Biochemist: The target is an anti-sigma-factor antagonist from Geodermatophilus, with this sequence: MPVLSWDAAGPRHGGPQSFQVRIDLVGCRVDLAGHLDRRTVHLLHDAISTLLLTDGDTWVVDASHVTACDPAGIRGLGTAYRRALRHDRRLGLTGAPPFLHQELIRLRLDHHLLDGDRAATVPDPLSV

The starting minibinder is: SSSEEEDERMFMLAFALVRLVFRAEGSHAEIILSDEQMEQLAKVFEKLMEELKASESDDEEGRRMRRAMEAMMEQIKKRMEEAEEEEEEESQ

A model of the two together, with the target as the first chain:
Amino acid sequence: MPVLSWDAAGPRHGGPQSFQVRIDLVGCRVDLAGHLDRRTVHLLHDAISTLLLTDGDTWVVDASHVTACDPAGIRGLGTAYRRALRHDRRLGLTGAPPFLHQELIRLRLDHHLLDGDRAATVPDPLSV
Amino acid sequence: SSSEEEDERMFMLAFALVRLVFRAEGSHAEIILSDEQMEQLAKVFEKLMEELKASESDDEEGRRMRRAMEAMMEQIKKRMEEAEEEEEEESQ
């Protein structure tokens, strides 16, 4: 499966990777890694913009490698959900680590993002 | 359903991808595409690069966008060359 990849700048090779986004336009999936926060949440929104240009109606955001998430990141997940809904798409969050799962429950966002998990996890052949 | 609508969607997708690369400083990004999307994007990016040469933008934002488009085109060419080499190796 063809993959395009790039790093922002070569000079940053020496530091730990702080954030990664992987956009699967064939599977309608966005994988996030690292810190989802005020500095990086725009990349989630940019990824959603690319999904809107596909015909898929069920989208998955995989947060299994998210290591930190501030209030802007939480709001960004909510904004992505509402944006998908506004365009007649279903978005679910999968793989949320315990700290993020607990924050979503505390903020009463679990019914929107996590309850859609069943509808958003249709393509998961790795669920052995 | 028309080829004109699909061409417009591929143009919009190319622009959205350039924006993502342009804004991904300090991060890593990967995009998974079909072979057909890859080929269509290559054609669109070639057109966009020609238009950028004609526009002659000197500001920092224009230079960053040009670099992002060049990086994407290099990746596309590399992936297309790898696919062609795989076909040649399979043929006798």

Structural biologist: Every structure and outcome here is a computer model's prediction, with no laboratory measurement behind it.

Biochemist: What happens when the binder takes Leu20Tyr, Gly26Arg, Ile31Ala and Leu33Ile?

Structural biologist: They are expected to hurt badly. Tyr20, in the first helix, reaches beyond leucine's contact with target Asp46 to target Val21 and Ile23. However, Ala31 in the binder's strand no longer reaches target Leu25, and binder Ser27 loses its backbone hydrogen bond to target Ala8. Thinner hydrophobic packing may contribute, though no mutation is tested alone.

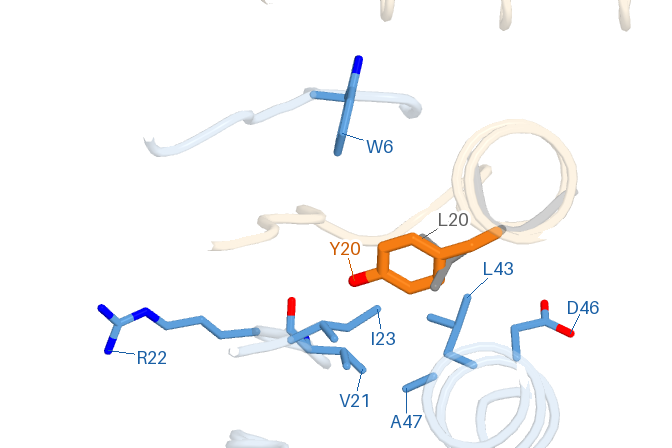
Leu20Tyr near target Val21, Ile23 and Asp46, with the old side chain gray, the new one orange and target residues blue. Here and below, any dashes link polar atoms that lie close in one sampled model; the discussion ignores those that don't recur across predictions.

Biochemist: How about Val21Phe, Ala29Ser, Glu30Thr and Ile31Trp?

Structural biologist: These are expected to hurt severely, and the model cannot place the binder reliably. In the starting design, the binder's strand pairs with target backbone on both sides, while its Val21 and Ile31 rest against target Trp6. Two large aromatic rings might overcrowd that space.

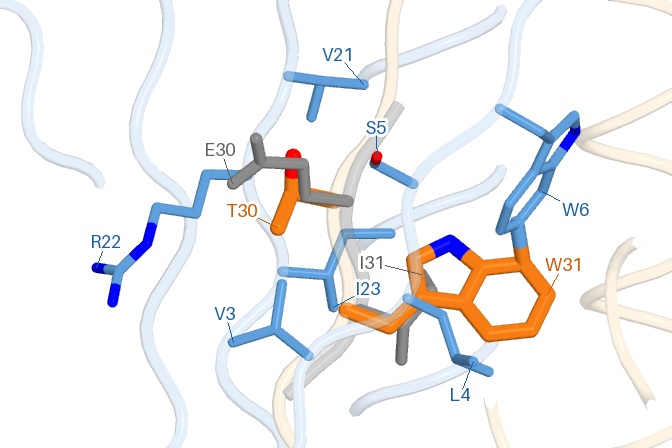
Glu30Thr and Ile31Trp amid target Leu4, Trp6, Arg22 and Ile23.

Biochemist: And Arg9Tyr, Arg23Phe, His28Phe and Ile32Leu?

Structural biologist: That step is also expected to hurt greatly. The first helix gives up its salt bridges from Arg9 to target Asp55 and from Arg23 to target Asp46, which uncharged rings cannot replace. Phe28 and Leu32 preserve the strand's backbone pairing, so I suspect the lost charges.

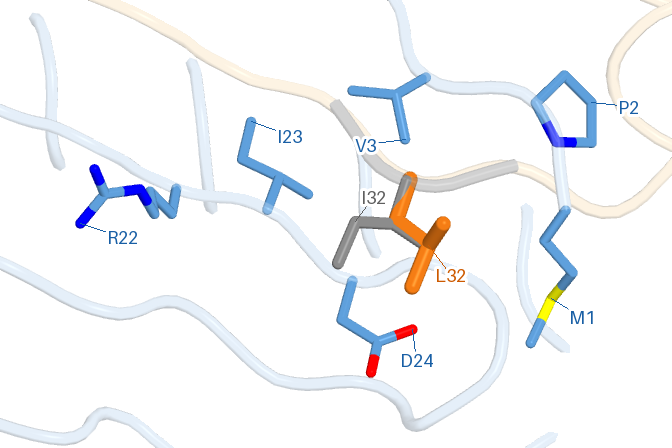
Ile32Leu beside target Met1, Val3, Arg22 and Asp24.

Biochemist: What about Leu13Lys, Arg23Glu, Ala29Leu and Leu33Ile?

Structural biologist: Expect them to hurt a lot. Leu13, in the first helix, lies against target Leu25, Thr50 and Leu53, and lysine keeps only Leu53 among those. Glu23 puts a negative charge near target Asp46, turning attraction into likely repulsion. Leu29 adds packing on target Trp6 and Val21, apparently too little to compensate.

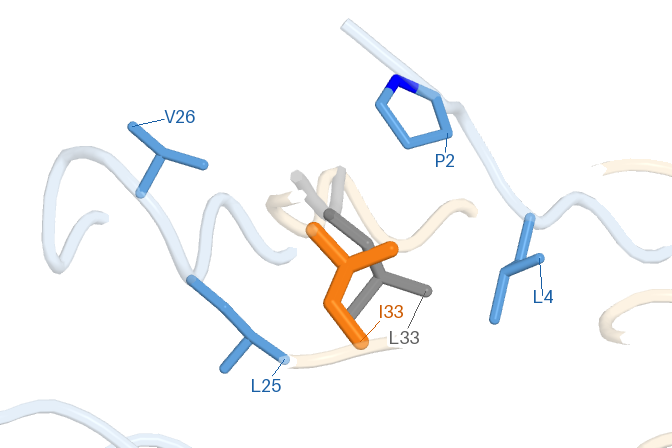
Leu33Ile near target Pro2, Leu4 and Leu25.

Biochemist: Suppose we take Leu13Asn, Asp35Glu and Met38Phe.

Structural biologist: The combination is expected to hurt heavily, leaving no trustworthy bound arrangement. Polar asparagine seems ill suited to Leu13's largely hydrophobic patch. The other mutations alter second-helix residues that touch target Pro2 and, for Met38, Leu4, so the cause remains uncertain.

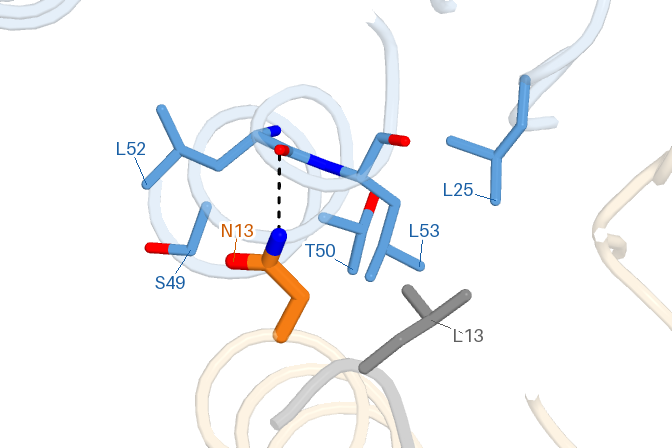
Leu13Asn facing target Leu25, Thr50 and Leu53.

Biochemist: What do Gln37Gly, Met72Gly and Gln75Arg do?

Structural biologist: They are expected to hurt. In the third helix, Gly72 loses methionine's packing on target Trp6. Arg75 only grazes that ring, abandoning glutamine's contact with target Leu4 and hydrogen bond to the target's Ser5 backbone. Glycines may also loosen the second and third helices.

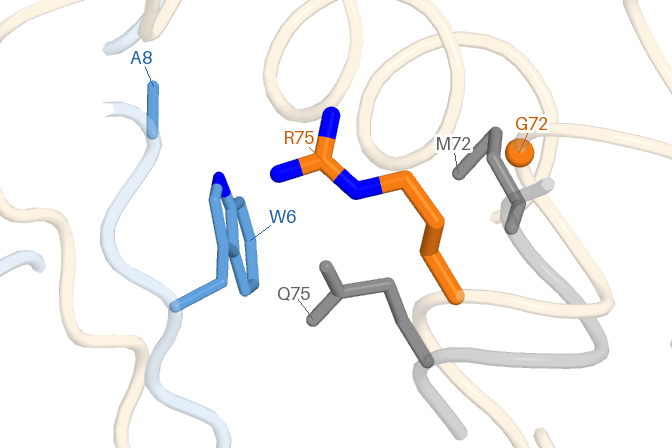
Gln75Arg and Met72Gly near target Trp6 and Ala8, with the old binder overlaid on the new pose.

Biochemist: How does the binder fare with Arg9Ile, Leu20Arg, Glu25Ile and Leu33Asp?

Structural biologist: This set is expected to hurt sharply, and no dependable complex emerges. Ile9 cannot form arginine's salt bridge to target Asp55. Asp33 puts a charge just past the strand, where leucine sits against target Leu4 and Leu25. Either could be costly, but that is inference.

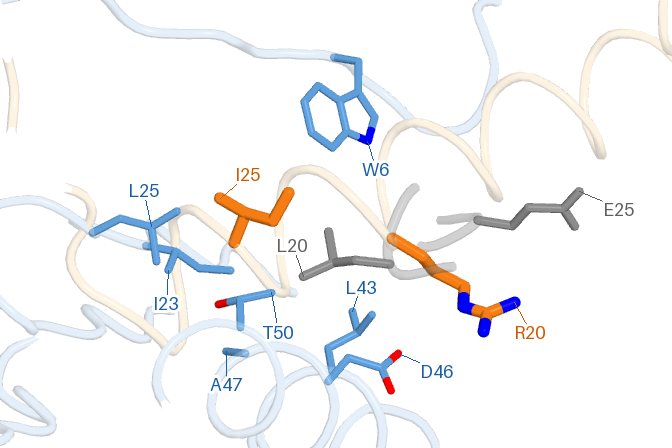
Leu20Arg and Glu25Ile overlaid on the earlier pose, with target Trp6, Leu43 and Asp46.

Biochemist: And His28Asn, Glu30Asp, Leu33Val and Asp35Asn?

Structural biologist: They are expected to make little difference, so the starting design remains the current lead. Asp30 trades the salt bridge to target Arg22 for hydrogen bonds to target Ser5 and Gln20. Asn28 loses histidine's hydrogen bonds to target Trp6 and Asp7, and Val33 loses leucine's packing. All three retain their backbone pairing, which may matter more here.

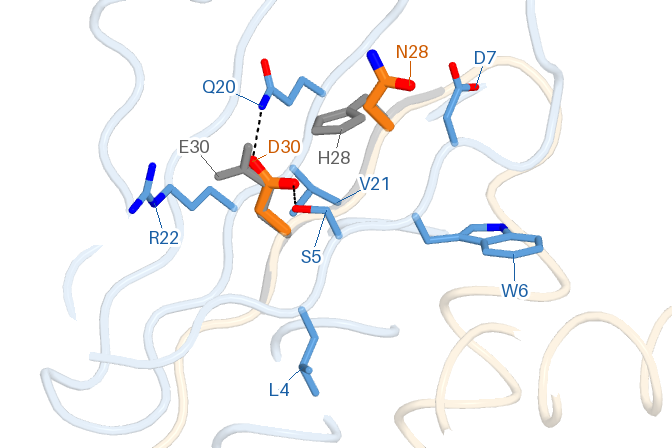
Glu30Asp and His28Asn among target Ser5, Asp7, Gln20 and Arg22.

Biochemist: What comes of Arg23Ile, Gly26Gln and Ser27Val?

Structural biologist: They are expected to hurt substantially. Ile23 touches target Leu43 and Asp46, but the salt bridge and the hydrogen bond to target His42 disappear. In the loop before the strand, Val27 gains target Leu43 while losing the backbone bond to target Ala8. The added hydrophobic contact seems a poor exchange.

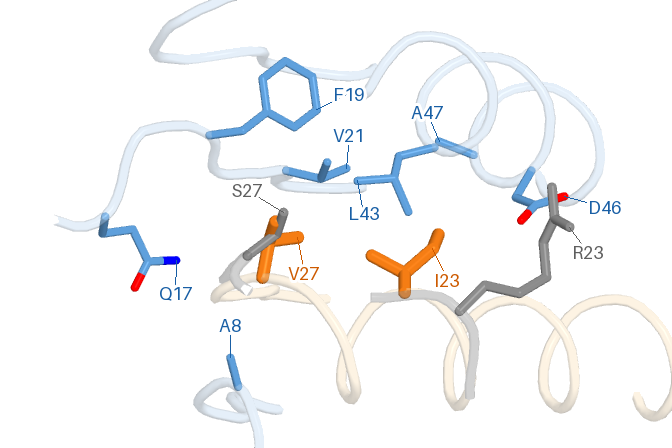
Ser27Val and Arg23Ile near target Ala8, Phe19, Leu43 and Asp46.

Biochemist: What about Val21Ala, Phe22Val, Glu25Asn and Glu30Gln?

Structural biologist: These are expected to help, and all four carry forward as the current lead. Ala21 still touches target Trp6, Val22 stays clear of the target as phenylalanine does, and Asn25 loses contact with target Ala8. Gln30 keeps the strand pairing and packs on target Val3 and Arg22, without the salt bridge. These contacts don't readily explain the gain.

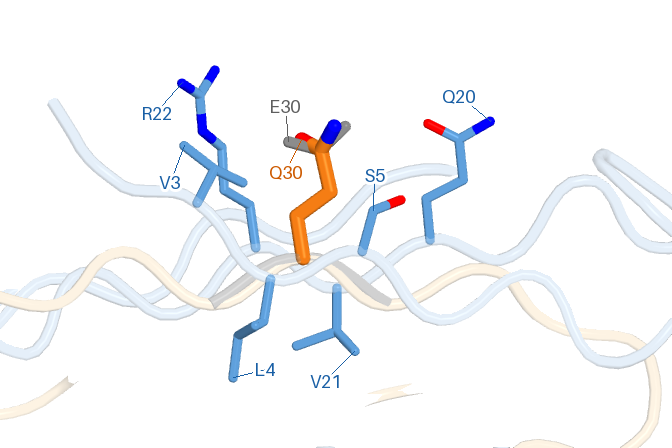
Glu30Gln beside target Val3, Ser5 and Arg22.

Biochemist: On that design, what do Arg23Lys, Ala29Glu, Ile31Glu and Leu41Ile do?

Structural biologist: They are expected to hurt badly, with the binder's placement left unresolved. In the current lead, Ala29 faces target Trp6, and Ile31 faces target Ile23 and Leu25. Burying glutamates among such nonpolar side chains is probably costly, so this says little about lysine at position 23.

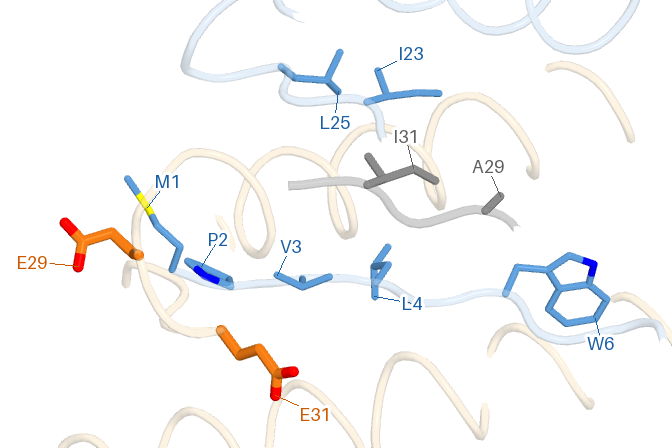
Ile31Glu and Ala29Glu overlaid on the earlier pose, near target Trp6, Ile23 and Leu25.

Biochemist: And Arg9Lys, Arg19Asp, Leu20Phe and Gln75Met?

Structural biologist: Together they are expected to hurt greatly. Lys9 keeps the salt bridge to target Asp55 but leaves target Leu53. Asp19 replaces a positive charge near target Asp46 with a negative one, and Met75 loses the hydrogen bond to target Ser5. Phe20 reaches widely, including target Trp6, Ile23 and Leu43, so broader contact alone is no guarantee.

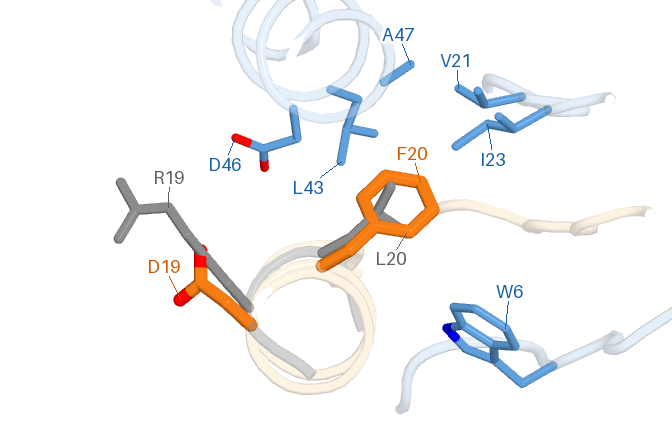
Leu20Phe and Arg19Asp with target Trp6, Ile23, Leu43 and Asp46.

Biochemist: How do Arg23His, Leu41Phe and Arg67Glu turn out?

Structural biologist: They too are expected to hurt a great deal. His23 retains the backbone hydrogen bond to target His42 but, being shorter and mostly neutral, loses the salt bridge to target Asp46. That is my main suspect, since Phe41 in the second helix gains packing on target Leu4, and position 67 has no stable target contact either way.

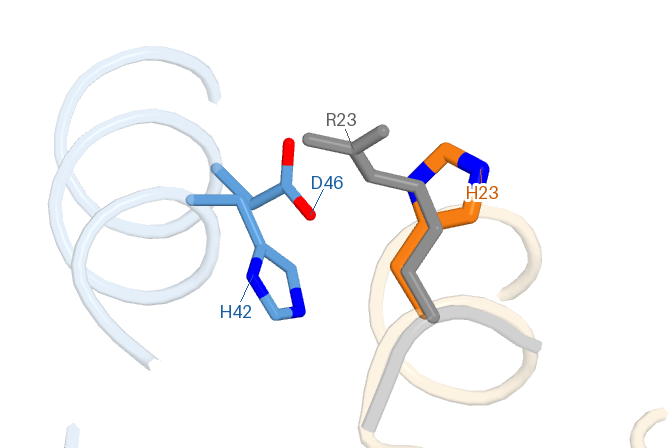
Arg23His beside target His42 and Asp46.

Biochemist: What happens with Ala16Ile, His28Lys and Ala29Ile?

Structural biologist: This step is expected to help, and it becomes the current lead. Where alanine only brushes the target, Ile16 in the first helix packs on target Asp46, Ser49 and Thr50. Ile29 adds target Val21 to its Trp6 contact, and its branched side chain suits a strand. Lys28 drops the hydrogen bond to target Trp6 but lies against target Asp7. Better-filled gaps plausibly explain the gain, though the mutations share the credit.

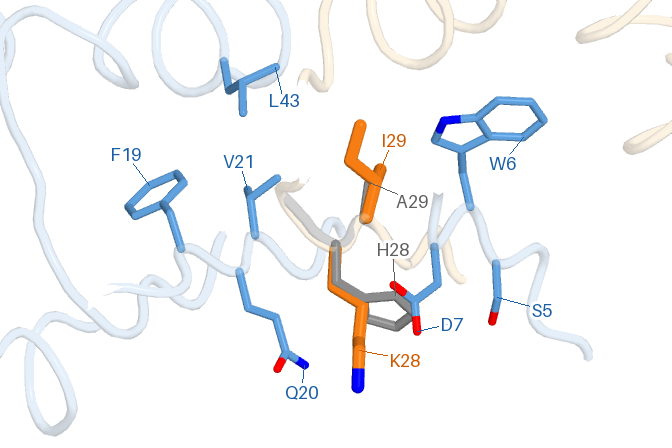
His28Lys and Ala29Ile among target Trp6, Asp7, Gln20 and Val21.

Biochemist: What about Leu13Met, Gly26Met and Ala68Pro?

Structural biologist: Essentially no change is expected, so they are not kept. Met13 covers target Leu25, Thr50 and Leu53 as leucine does, suggesting that another sizable hydrophobic residue fits there. Met26 picks up target His13 from the loop, and Pro68 preserves the third helix's contact with target Trp6.

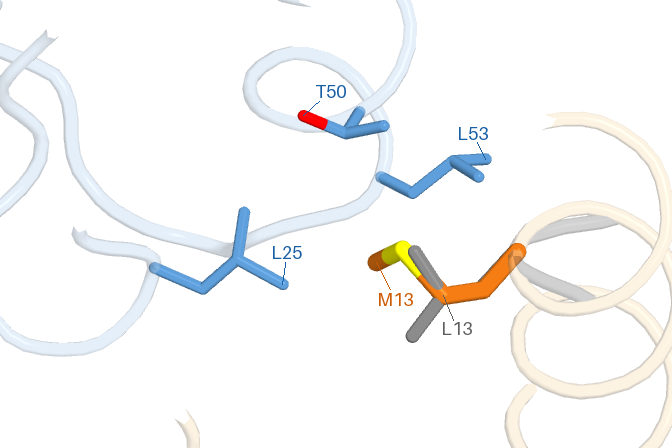
Leu13Met against target Leu25, Thr50 and Leu53.

Biochemist: And Leu13Ala, Arg19Tyr, Gln30Ser and Ile32Lys?

Structural biologist: Those are expected to hurt severely. Ala13 is too short to cover leucine's patch, and Tyr19 loses the salt bridge that arginine makes to target Asp46 in the current lead. Ser30 and Lys32 keep the strand paired, and Lys32 gains a salt bridge to target Asp24, so the helix losses seem likelier causes.

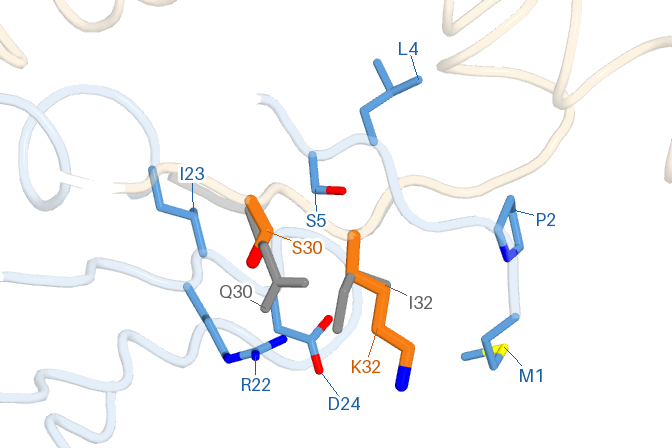
Ile32Lys and Gln30Ser near target Met1, Ser5, Arg22 and Asp24.

Biochemist: Which design comes out best overall?

Structural biologist: The one carrying Ala16Ile, Val21Ala, Phe22Val, Glu25Asn, His28Lys, Ala29Ile and Glu30Gln, whose interface is confidently predicted: SSSEEEDERMFMLAFILVRLAVRANGSKIQIILSDEQMEQLAKVFEKLMEELKASESDDEEGRRMRRAMEAMMEQIKKRMEEAEEEEEEESQ

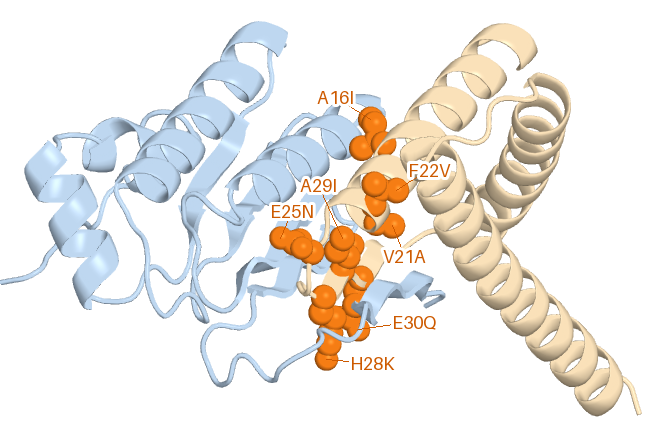
The final complex, with the target pale blue, the binder pale orange and side chains that differ from the start as orange spheres.

Biochemist: So what does this target want from a binder?

Structural biologist: The predictions favor binder residues 28 to 33 pairing by backbone with target Pro2 to Trp6 on one side and Phe19 to Leu25 on the other. Positions 29 and 31 suit isoleucine against the target's hydrophobic residues, while 28 and 30 accept several polar side chains.

In the first helix, they favor leucine or methionine at 13, isoleucine at 16, leucine at 20 and a small residue at 21. Arg9 meets target Asp55, and Arg19 and Arg23 meet target Asp46. Every step replacing one of those arginines fares far worse. From the other helices, Met38 and Gln75 cover target Leu4.

The predictions argue against charges at 29, 31 or 33, acidic residues facing target Asp46, small or polar residues at 13, and large rings at 20, 21 or 31. Because the mutations come in groups, each single-position preference remains an inference.